# Side-chain replacements in a nanobody against an Undibacterium DUF2251 protein

A loop proline, gripped by several side chains of the starting nanobody, marks this site on the DUF2251 domain-containing protein from Undibacterium. Nearby lie a strand bearing an aspartate and a long acidic loop.

Target: MNEPLFLTEYHATSHRNVVVVDEGSSVWCYLTEPNGDNPIADCWLLNTIEAPENLDDFGSSESAPPATRRYVSDAAKRALPSEESIKFLWSKDGESVAVYIGQELLGFIAHNIPRGFSTNLREEGPFGSPLDRELFSMLFM

Starting nanobody: QVQLQESGGGLVQAGGSLRLSCAASGSTISGKMMTWYRQAPGKQREWVATMRSAGSILYASSVEGRFTLSRDNAKNTVYLQMNSLKPEDTAVYYCNLYTGGASYWGQGTQVTVSS

Computed backbone of the complex, before any changes:
């Protein structure tokens, strides 16, 4: 039986969880409040379908959409990753988190910055911002 | 049947303020992605602000610091507070709700900022 992708990891210092979820046509990452399950930030990671031109004809019961063609790079579409291939890198204080598939960084959530940063976004939009490598280095090295 | 109704547009002097509303029926808005776009004549539709399903709020750099997106779940309505308006904010503003795998749009509300 296929099980939907739903992977969590807890950070002992911040008491936060990161959650990676298959939303049907896309995979998103969520960061929770301390000591709870309520997400407070999110980051689009990838589409499992070709990026649609718009969302008007998309008819599955999903809570989060795929990113649309204007905003994505060519590498945005991927097969649904296995849980084993997904890796997390936390900032030392556990307030920021980055998501990898294998050795490829897909995106990160930075503390107190409301937008996610994603490798396969080429333009700022409703799905977040393109990857900011300087910010990444400041938070995770 | 999901329907969205924008309101609150109008004519305002540069530096002024307006508050747009988007009232939804046929679906709750709690936990849903809601977005404002705008379109000026002869231009492509431009993203303005998004409230994500997790509650985070994103703004286009052109409006950040001037516009504020908020939600009233009891009234099933999102609001866009627009301050320090500029002539370049002149556009039809459209509200979008993503639910059930589909995107729903209102008819738009005109905002005109005179210099």
């Amino acid at each position: 039986m296929n099980e939907p992708l739903f992977l969590t990891e807890y950070h002992a210092t911040s008491h936060r969880n990161v959650v990676v979820v298959d939303e049907g046509s896309s995979v998103w990452c969520y960061l929770t409040e301390p000591n709870g399950d309520n997400p407070i930030a999110d980051c689009w990671l990838l589409n499992t379908i070709e990026a649609p031109e718009n969302l008007d004809d998309f008819g599955s019961s999903e809570s989060a959409p795929p990113a649309t063609r204007r905003y994505v790079s060519d590498a945005a579409k991927r097969a649904l990753p296995s849980e084993e291939s997904i890796k997390f890198l936390w900032s030392k204080d556990g307030e920021s988190v980055a998501v990898y598939i294998g050795q490829e960084l897909l995106g990160f959530i930075a503390h107190n910055i409301p937008r996610g940063f994603s490798t396969n976004l080429r333009e700022e939009g409703p799905f977040g911002s393109p990857l900011d490598r300087e910010l990444f280095s400041m938070l995770f090295m | 049947q999901v329907q969205l109704q924008e309101s609150g547009g109008g004519l305002v002097q540069a530096g002024g303020s307006l508050r747009l509303s988007c009232a939804a029926s046929g679906s709750t808005i709690s936990g849903k992605m809601m977005t404002w776009y705008r379109q000026a004549p002869g231009k492509q539709r431009e993203w303005v602000a998004t409230m994500r399903s997790a509650g985070s709020i994103l703004y286009a750099s052109s409006v950040e610091g001037r516009f504020t997106l908020s939600r009233d779940n009891a009234k099933n309505t999102v609001y866009l507070q627009m301050n320090s308006l500029k002539p370049e904010d002149t556009a039809v503003y459209y509200c979008n709700l993503y639910t059930g795998g589909a995107s729903y749009w209102g008819q738009g509300t005109q905002v005109t900022v005179s210099s």

All structures and effects are computed rather than measured, and reflect how a predictive model rates the interface. Numbering is sequential along each chain, not by antibody convention. Each variant is made from, and compared with, the best design so far, called the template.

## 1. T50W/G101L/S103N

Binder Thr50 rests on target Pro126, while CDR3 residues Gly101 and Ser103 form backbone hydrogen bonds with the acidic loop. The variant is expected to reduce affinity. It has no reliable pose, so crowding by the larger side chains is only a possibility.

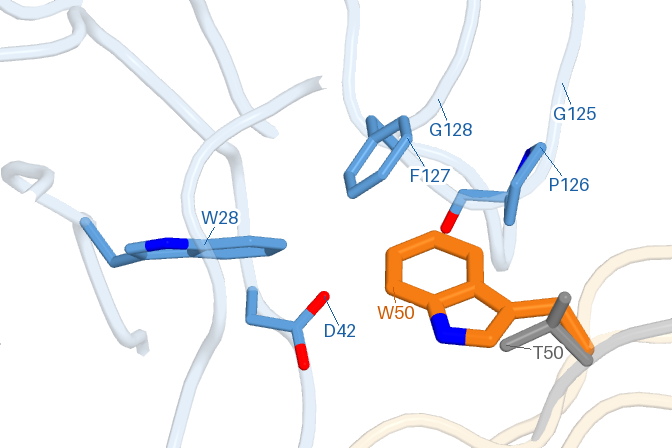
T50W overlaid on the template's pose, with the old side chain gray, the new orange, and target residues, including Pro126, blue. In every panel, a dashed line is a polar contact in that particular model; only those that persist from model to model count as bonds in the text.

## 2. M33F/Y98F

Binder Met33 (CDR1) contacts target Pro65, Pro126 and Phe127; binder Tyr98 (CDR3) contacts target Leu55, Ala64 and Pro65. Reduced affinity is expected. With the binding mode uncertain, the cause is unresolved.

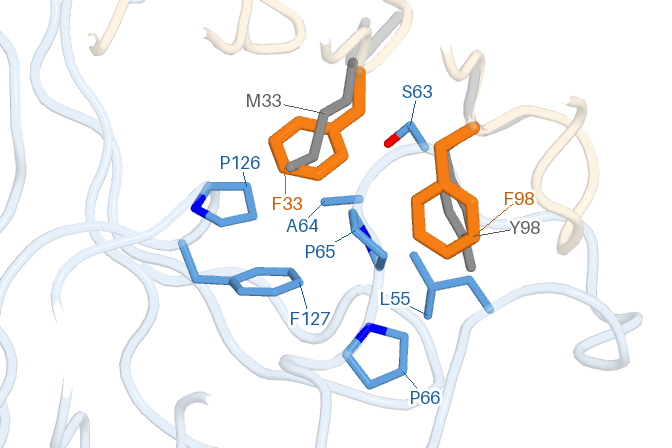
M33F/Y98F overlaid on the template's pose near target Leu55, Pro65 and Pro126.

## 3. Y98A/G100L

Binder Tyr98 covers nonpolar parts of the acidic loop, and binder Gly100 skims target Gly59 to Glu62. This pair is expected to reduce affinity. No dependable pose emerges, though losing the ring plausibly costs packing.

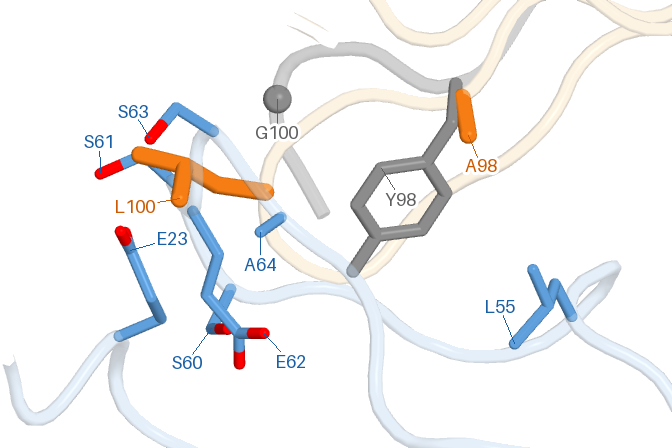
Y98A/G100L overlaid on the template's pose beside target Leu55 and Glu62.

## 4. S53K/S56R/G100L

CDR2 residues Ser53 and Ser56 graze the strand around target Asp42, and binder Gly100 borders the acidic loop. Affinity is expected to fall. Positive charges might seem suited to this surface, but the pose is too uncertain to explain the result.

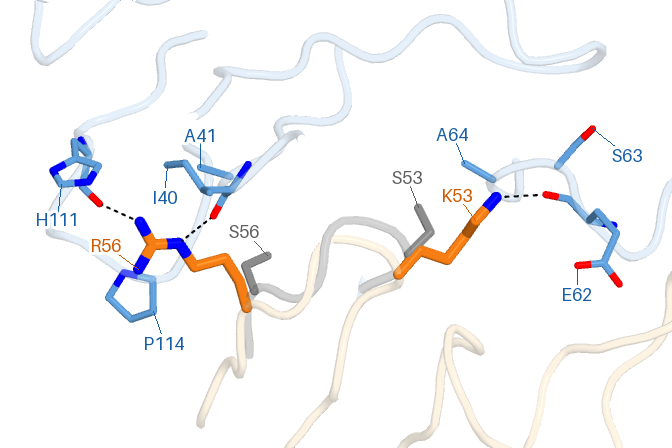
S53K/S56R with target Ile40, Glu62 and Pro114.

## 5. S56I/A102S

Binder Ser56 lies loosely against target Ile40, Ala41, Asp42 and Pro114, and CDR3 Ala102 against the acidic loop. The variant is expected to enhance affinity greatly and becomes the template. Binder Ile56 packs against all four residues while Ser102 makes only light contact, suggesting that nonpolar burial drives the gain. Binder Arg52 gives up backbone bonds to target Asp42 and Phe127.

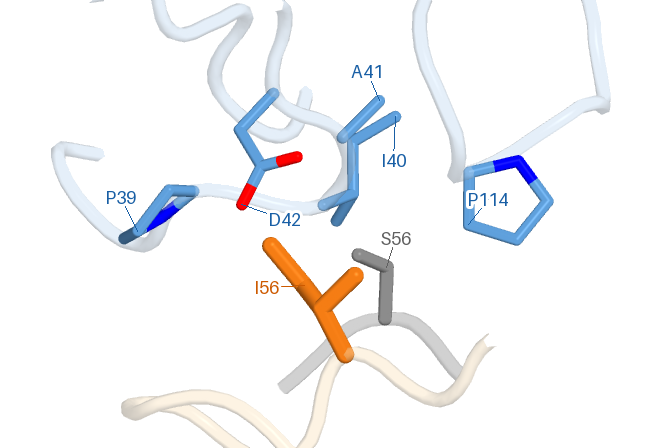
S56I with target Pro39 to Asp42 and Pro114.

## 6. T28S/G55N

Neither Thr28 in CDR1 nor Gly55 in CDR2 consistently touches the target. Enhanced affinity is expected, and both replacements are kept. Binder Ser28 stays clear, while Asn55 brushes target Pro39, Ile40 and Pro114, perhaps extending the patch around binder Ile56.

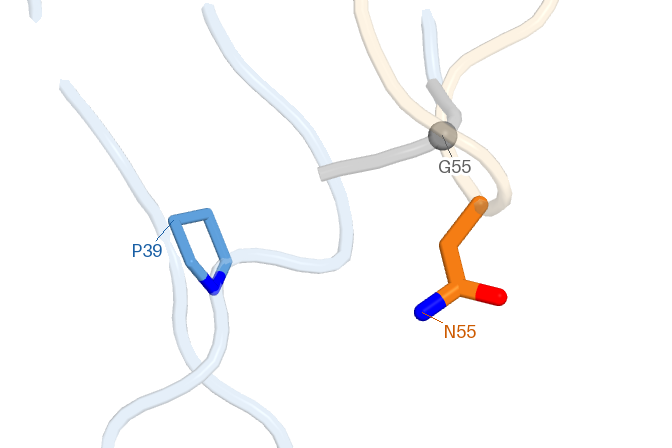
G55N beside target Pro39.

## 7. L58Q/S102T

CDR2 Leu58 leans on target Arg115, and binder Ser102 now hydrogen-bonds to the backbone of target Phe58 and Gly59. These replacements are expected to reduce affinity. Binder Gln58 adds a bond to target Gly128, but binder Thr102 loses the serine's bonds, possibly because its methyl group misorients the hydroxyl.

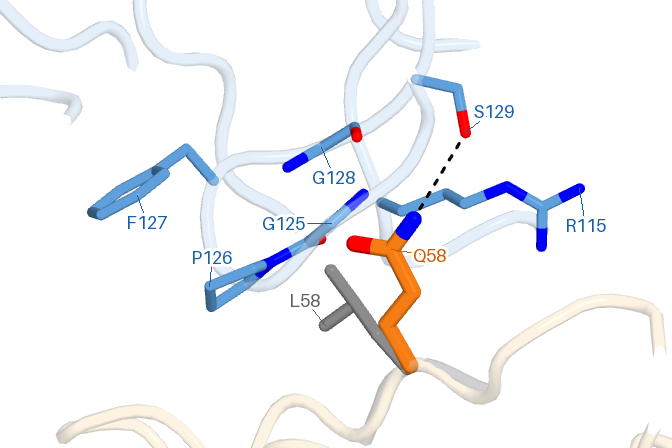
L58Q with target Arg115 and Gly128.

## 8. L58I/S103P

Binder Leu58 meets target Arg115, and binder Ser103 pairs with the backbone of target Leu55. A large reduction in affinity is expected. The nanobody docks differently, with its Ile58 on target Leu55 and its Pro103 disengaged. Proline lacks an amide hydrogen and restricts the backbone, which likely disrupts the pairing.

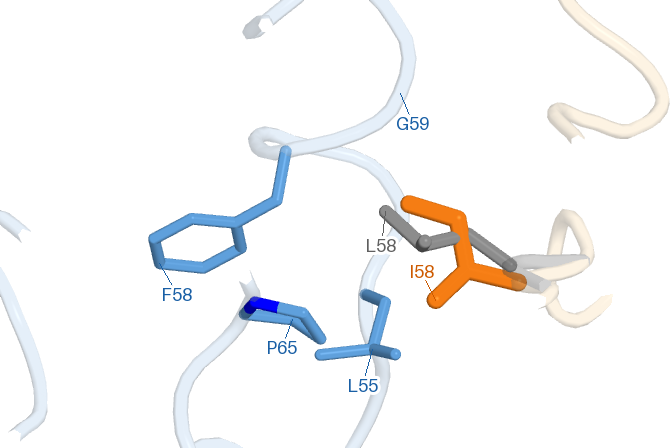
L58I near target Leu55 and Pro65, with the template overlaid on the variant's pose.

## 9. R52Q/I56G

CDR2 Arg52 forms a salt bridge with target Asp42, and binder Ile56 covers the same strand. Expected affinity drops sharply. Binder Gln52 touches the aspartate without pairing charges, and Gly56 only grazes target Pro114. Both losses probably contribute.

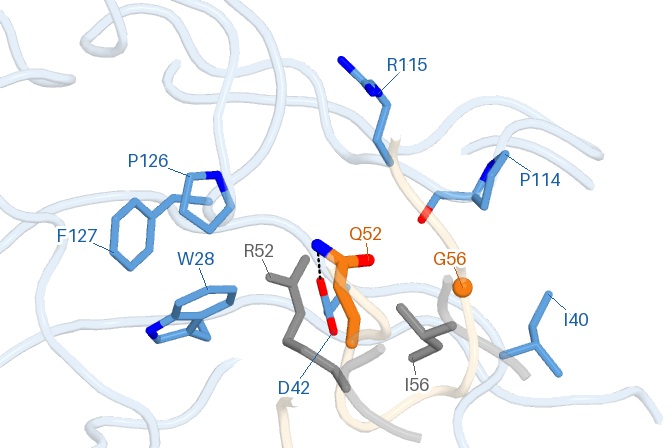
R52Q/I56G with target Trp28, Asp42 and Pro114.

## 10. R52F/T99S

Besides its salt bridge, binder Arg52 contacts target Trp28 and Pro126; CDR3 Thr99 just reaches target Glu62. The variant is expected to reduce affinity greatly. It cannot be placed reliably, but phenylalanine offers the aspartate no countercharge, a likely penalty.

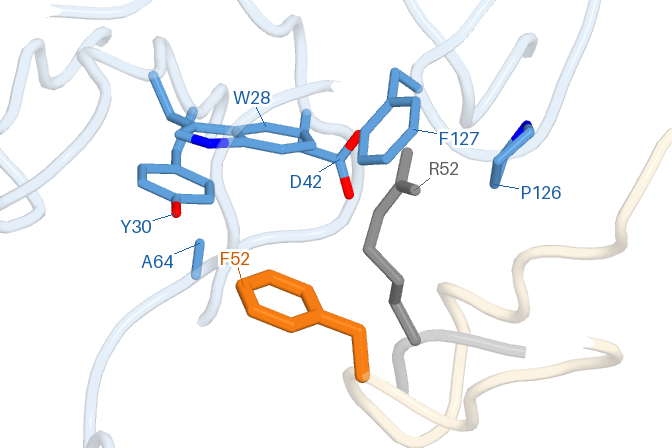
R52F with target Trp28, Tyr30 and Asp42.

## 11. G101V/S103V

The backbone of binder Gly101 bonds to target Gly59 and Ser61, and that of binder Ser103 to target Leu55. Much lower affinity is expected. The pose is unresolved; branched valines may hinder the close approach of the backbones.

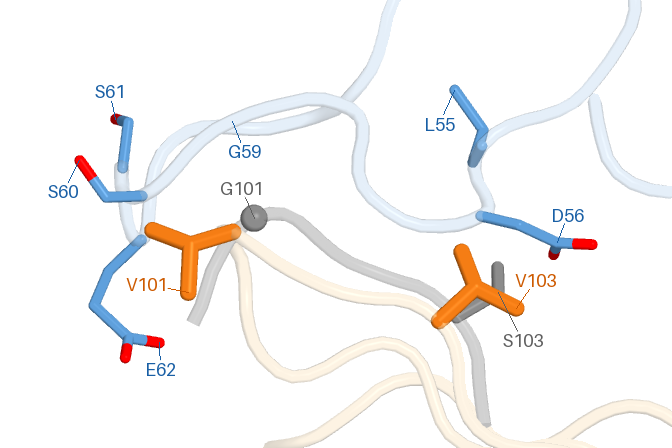
G101V/S103V overlaid on the template's pose near target Leu55 and Gly59.

## 12. Y98L/G100R

Binder Tyr98 sits on target Leu55 and Pro65, and the backbone of binder Gly100 bonds to target Glu62. This pair is expected to reduce affinity substantially. Binder Leu98 retains the packing, but hydrogen bonds disappear at binder positions 100, 102 and 103, suggesting that CDR3 fits the loop less closely.

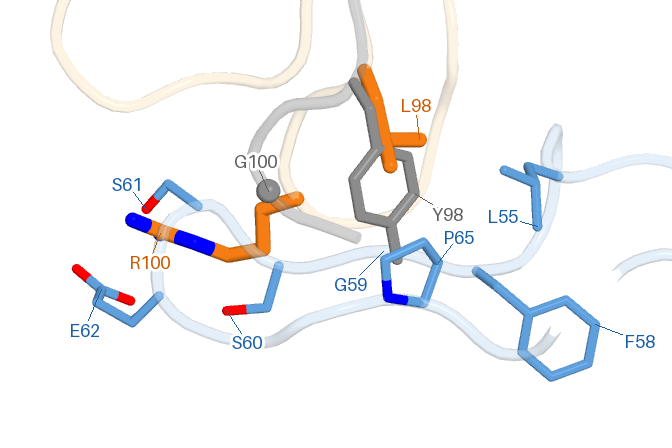
Y98L/G100R with target Leu55, Glu62 and Pro65.

## 13. I56S/L58F/Y59F

In CDR2, Ile56 covers the target strand, Leu58 meets target Arg115, and Tyr59 skims target Glu124. Affinity is expected to decline. Binder Phe58 adds contact with target Pro126, which binder Thr50 loses, and binder Phe59 disengages. The small, polar Ser56 surrenders the strand packing, a plausible main cost.

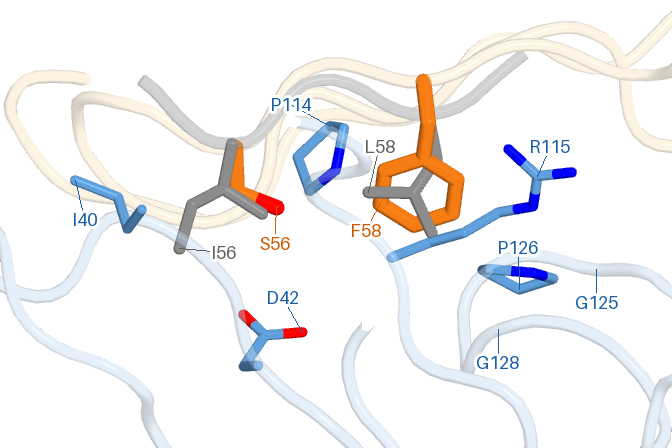
I56S/L58F with target Asp42, Arg115 and Pro126.

## 14. K32R/I57F/Y98F

CDR1 Lys32 forms a salt bridge with target Glu62, CDR2 Ile57 brushes target Pro114, and binder Tyr98 lies on target Leu55 and Pro65. A steep loss of affinity is expected. Both phenylalanines preserve the earlier contacts, but binder Arg32 leaves the interface. The broken bridge may matter, although binder Glu64 gains one with target Arg115.

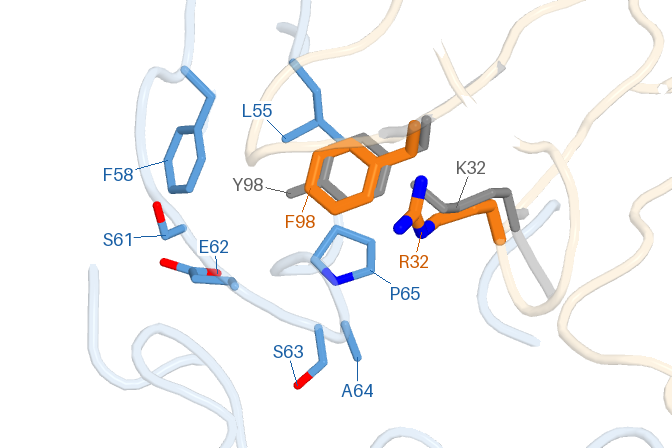
K32R/Y98F with target Leu55, Glu62 and Pro65.

## 15. I29V/M34L/L58G

CDR1 Ile29 and Met34 make no lasting target contact, while binder Leu58 rests against target Arg115. The variant is expected to enhance affinity and becomes the template. Binder Gly58 scarcely reaches the arginine, but binder Met33 and Tyr37 gain packing on target Phe127 and Pro126, respectively. Binder Arg52 trades several contacts for a hydrogen bond to target Tyr30, keeping its salt bridge. Less bulk may let the interface resettle, though the CDR1 replacements could also contribute.

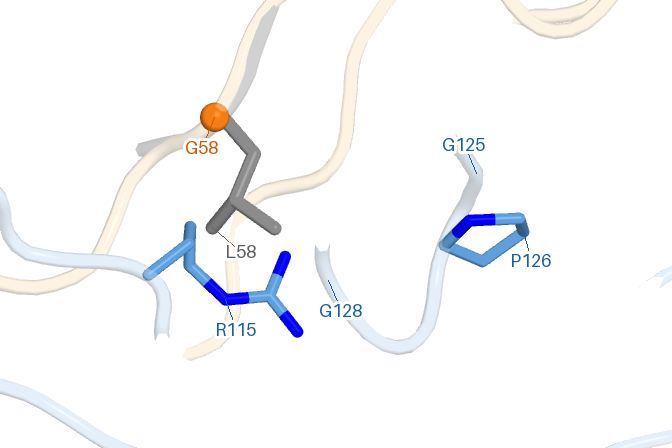
L58G with target Arg115 and Pro126.

## 16. Y98H/G101H

Binder Tyr98 contacts target Leu55, Ser63 and Pro65, and binder Gly101 pairs with the backbone of target Gly59. The histidines are expected to reduce affinity markedly. Binder His98 keeps most of the packing, but Ser102, Ser103, Trp105 and position 101 lose hydrogen bonds. A side chain in place of glycine may push CDR3 off the loop.

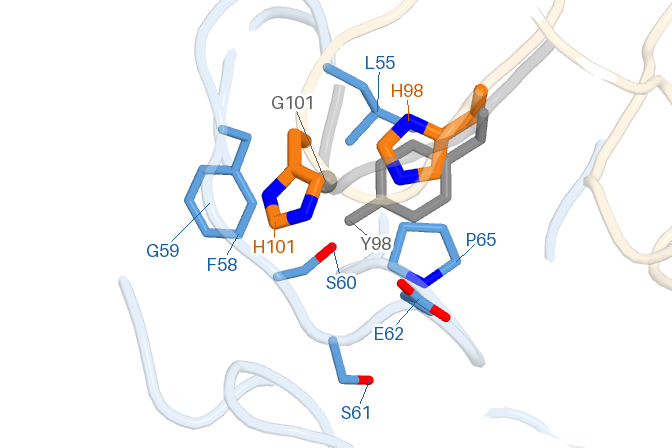
Y98H/G101H with target Leu55, Gly59 and Pro65.

## 17. I56M/S102Y

Binder Ile56 spans target Pro39 to Asp42, and binder Ser102 bonds to the backbone of target Phe58 and Gly59. Lower affinity is expected. Binder Met56 covers the same residues, whereas Tyr102 swaps those bonds for packing on target Asp56 and Asp57, and binder Gly101 loses its bond too. The disrupted network seems the likelier cause.

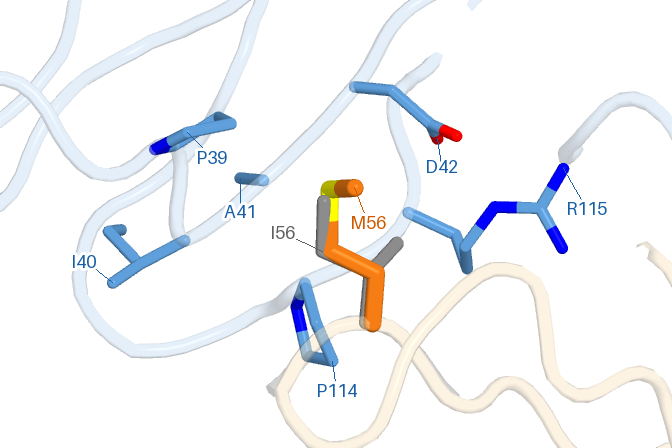
I56M with target Pro39 to Asp42.

## The resulting design and what the target favors

Variant 15 is the best overall. It carries T28S/I29V/M34L/G55N/S56I/L58G/A102S, which together are expected to enhance affinity greatly over the start.

Final nanobody: QVQLQESGGGLVQAGGSLRLSCAASGSSVSGKMLTWYRQAPGKQREWVATMRSANIIGYASSVEGRFTLSRDNAKNTVYLQMNSLKPEDTAVYYCNLYTGGSSYWGQGTQVTVSS

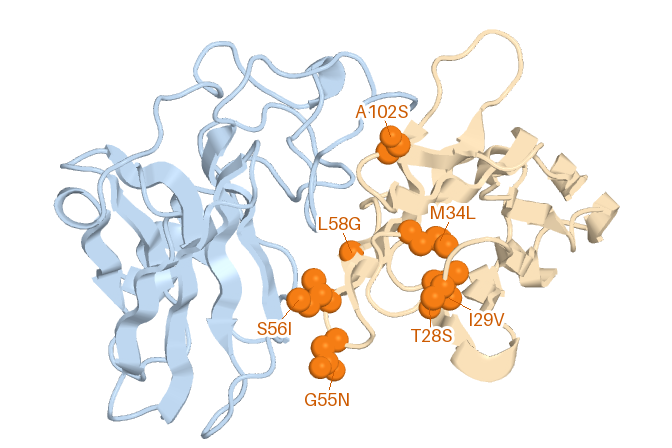
The final complex, with the target pale blue, the binder pale orange, and side chains that differ from the start as orange spheres.

Because replacements always come in groups, individual preferences are inferred. The predictions favor enclosing target Pro126 with binder Met33, Thr35, Tyr37, Trp47 and Thr50, a mix of nonpolar surfaces and compact side chains. At the strand, they favor binder Arg52 paired with target Asp42 and an aliphatic Ile56, flanked by Asn55, over target Pro39 to Asp42. Binder position 58 appears to need no side chain.

Along the acidic loop, they favor Tyr98 followed by small CDR3 residues: glycines at 100 and 101 and serines at 102 and 103, which allow close hydrogen bonding to the target backbone. They argue against bulk, branching or proline in that small-residue stretch, a neutral residue at binder position 52, and a tiny or polar one at 56.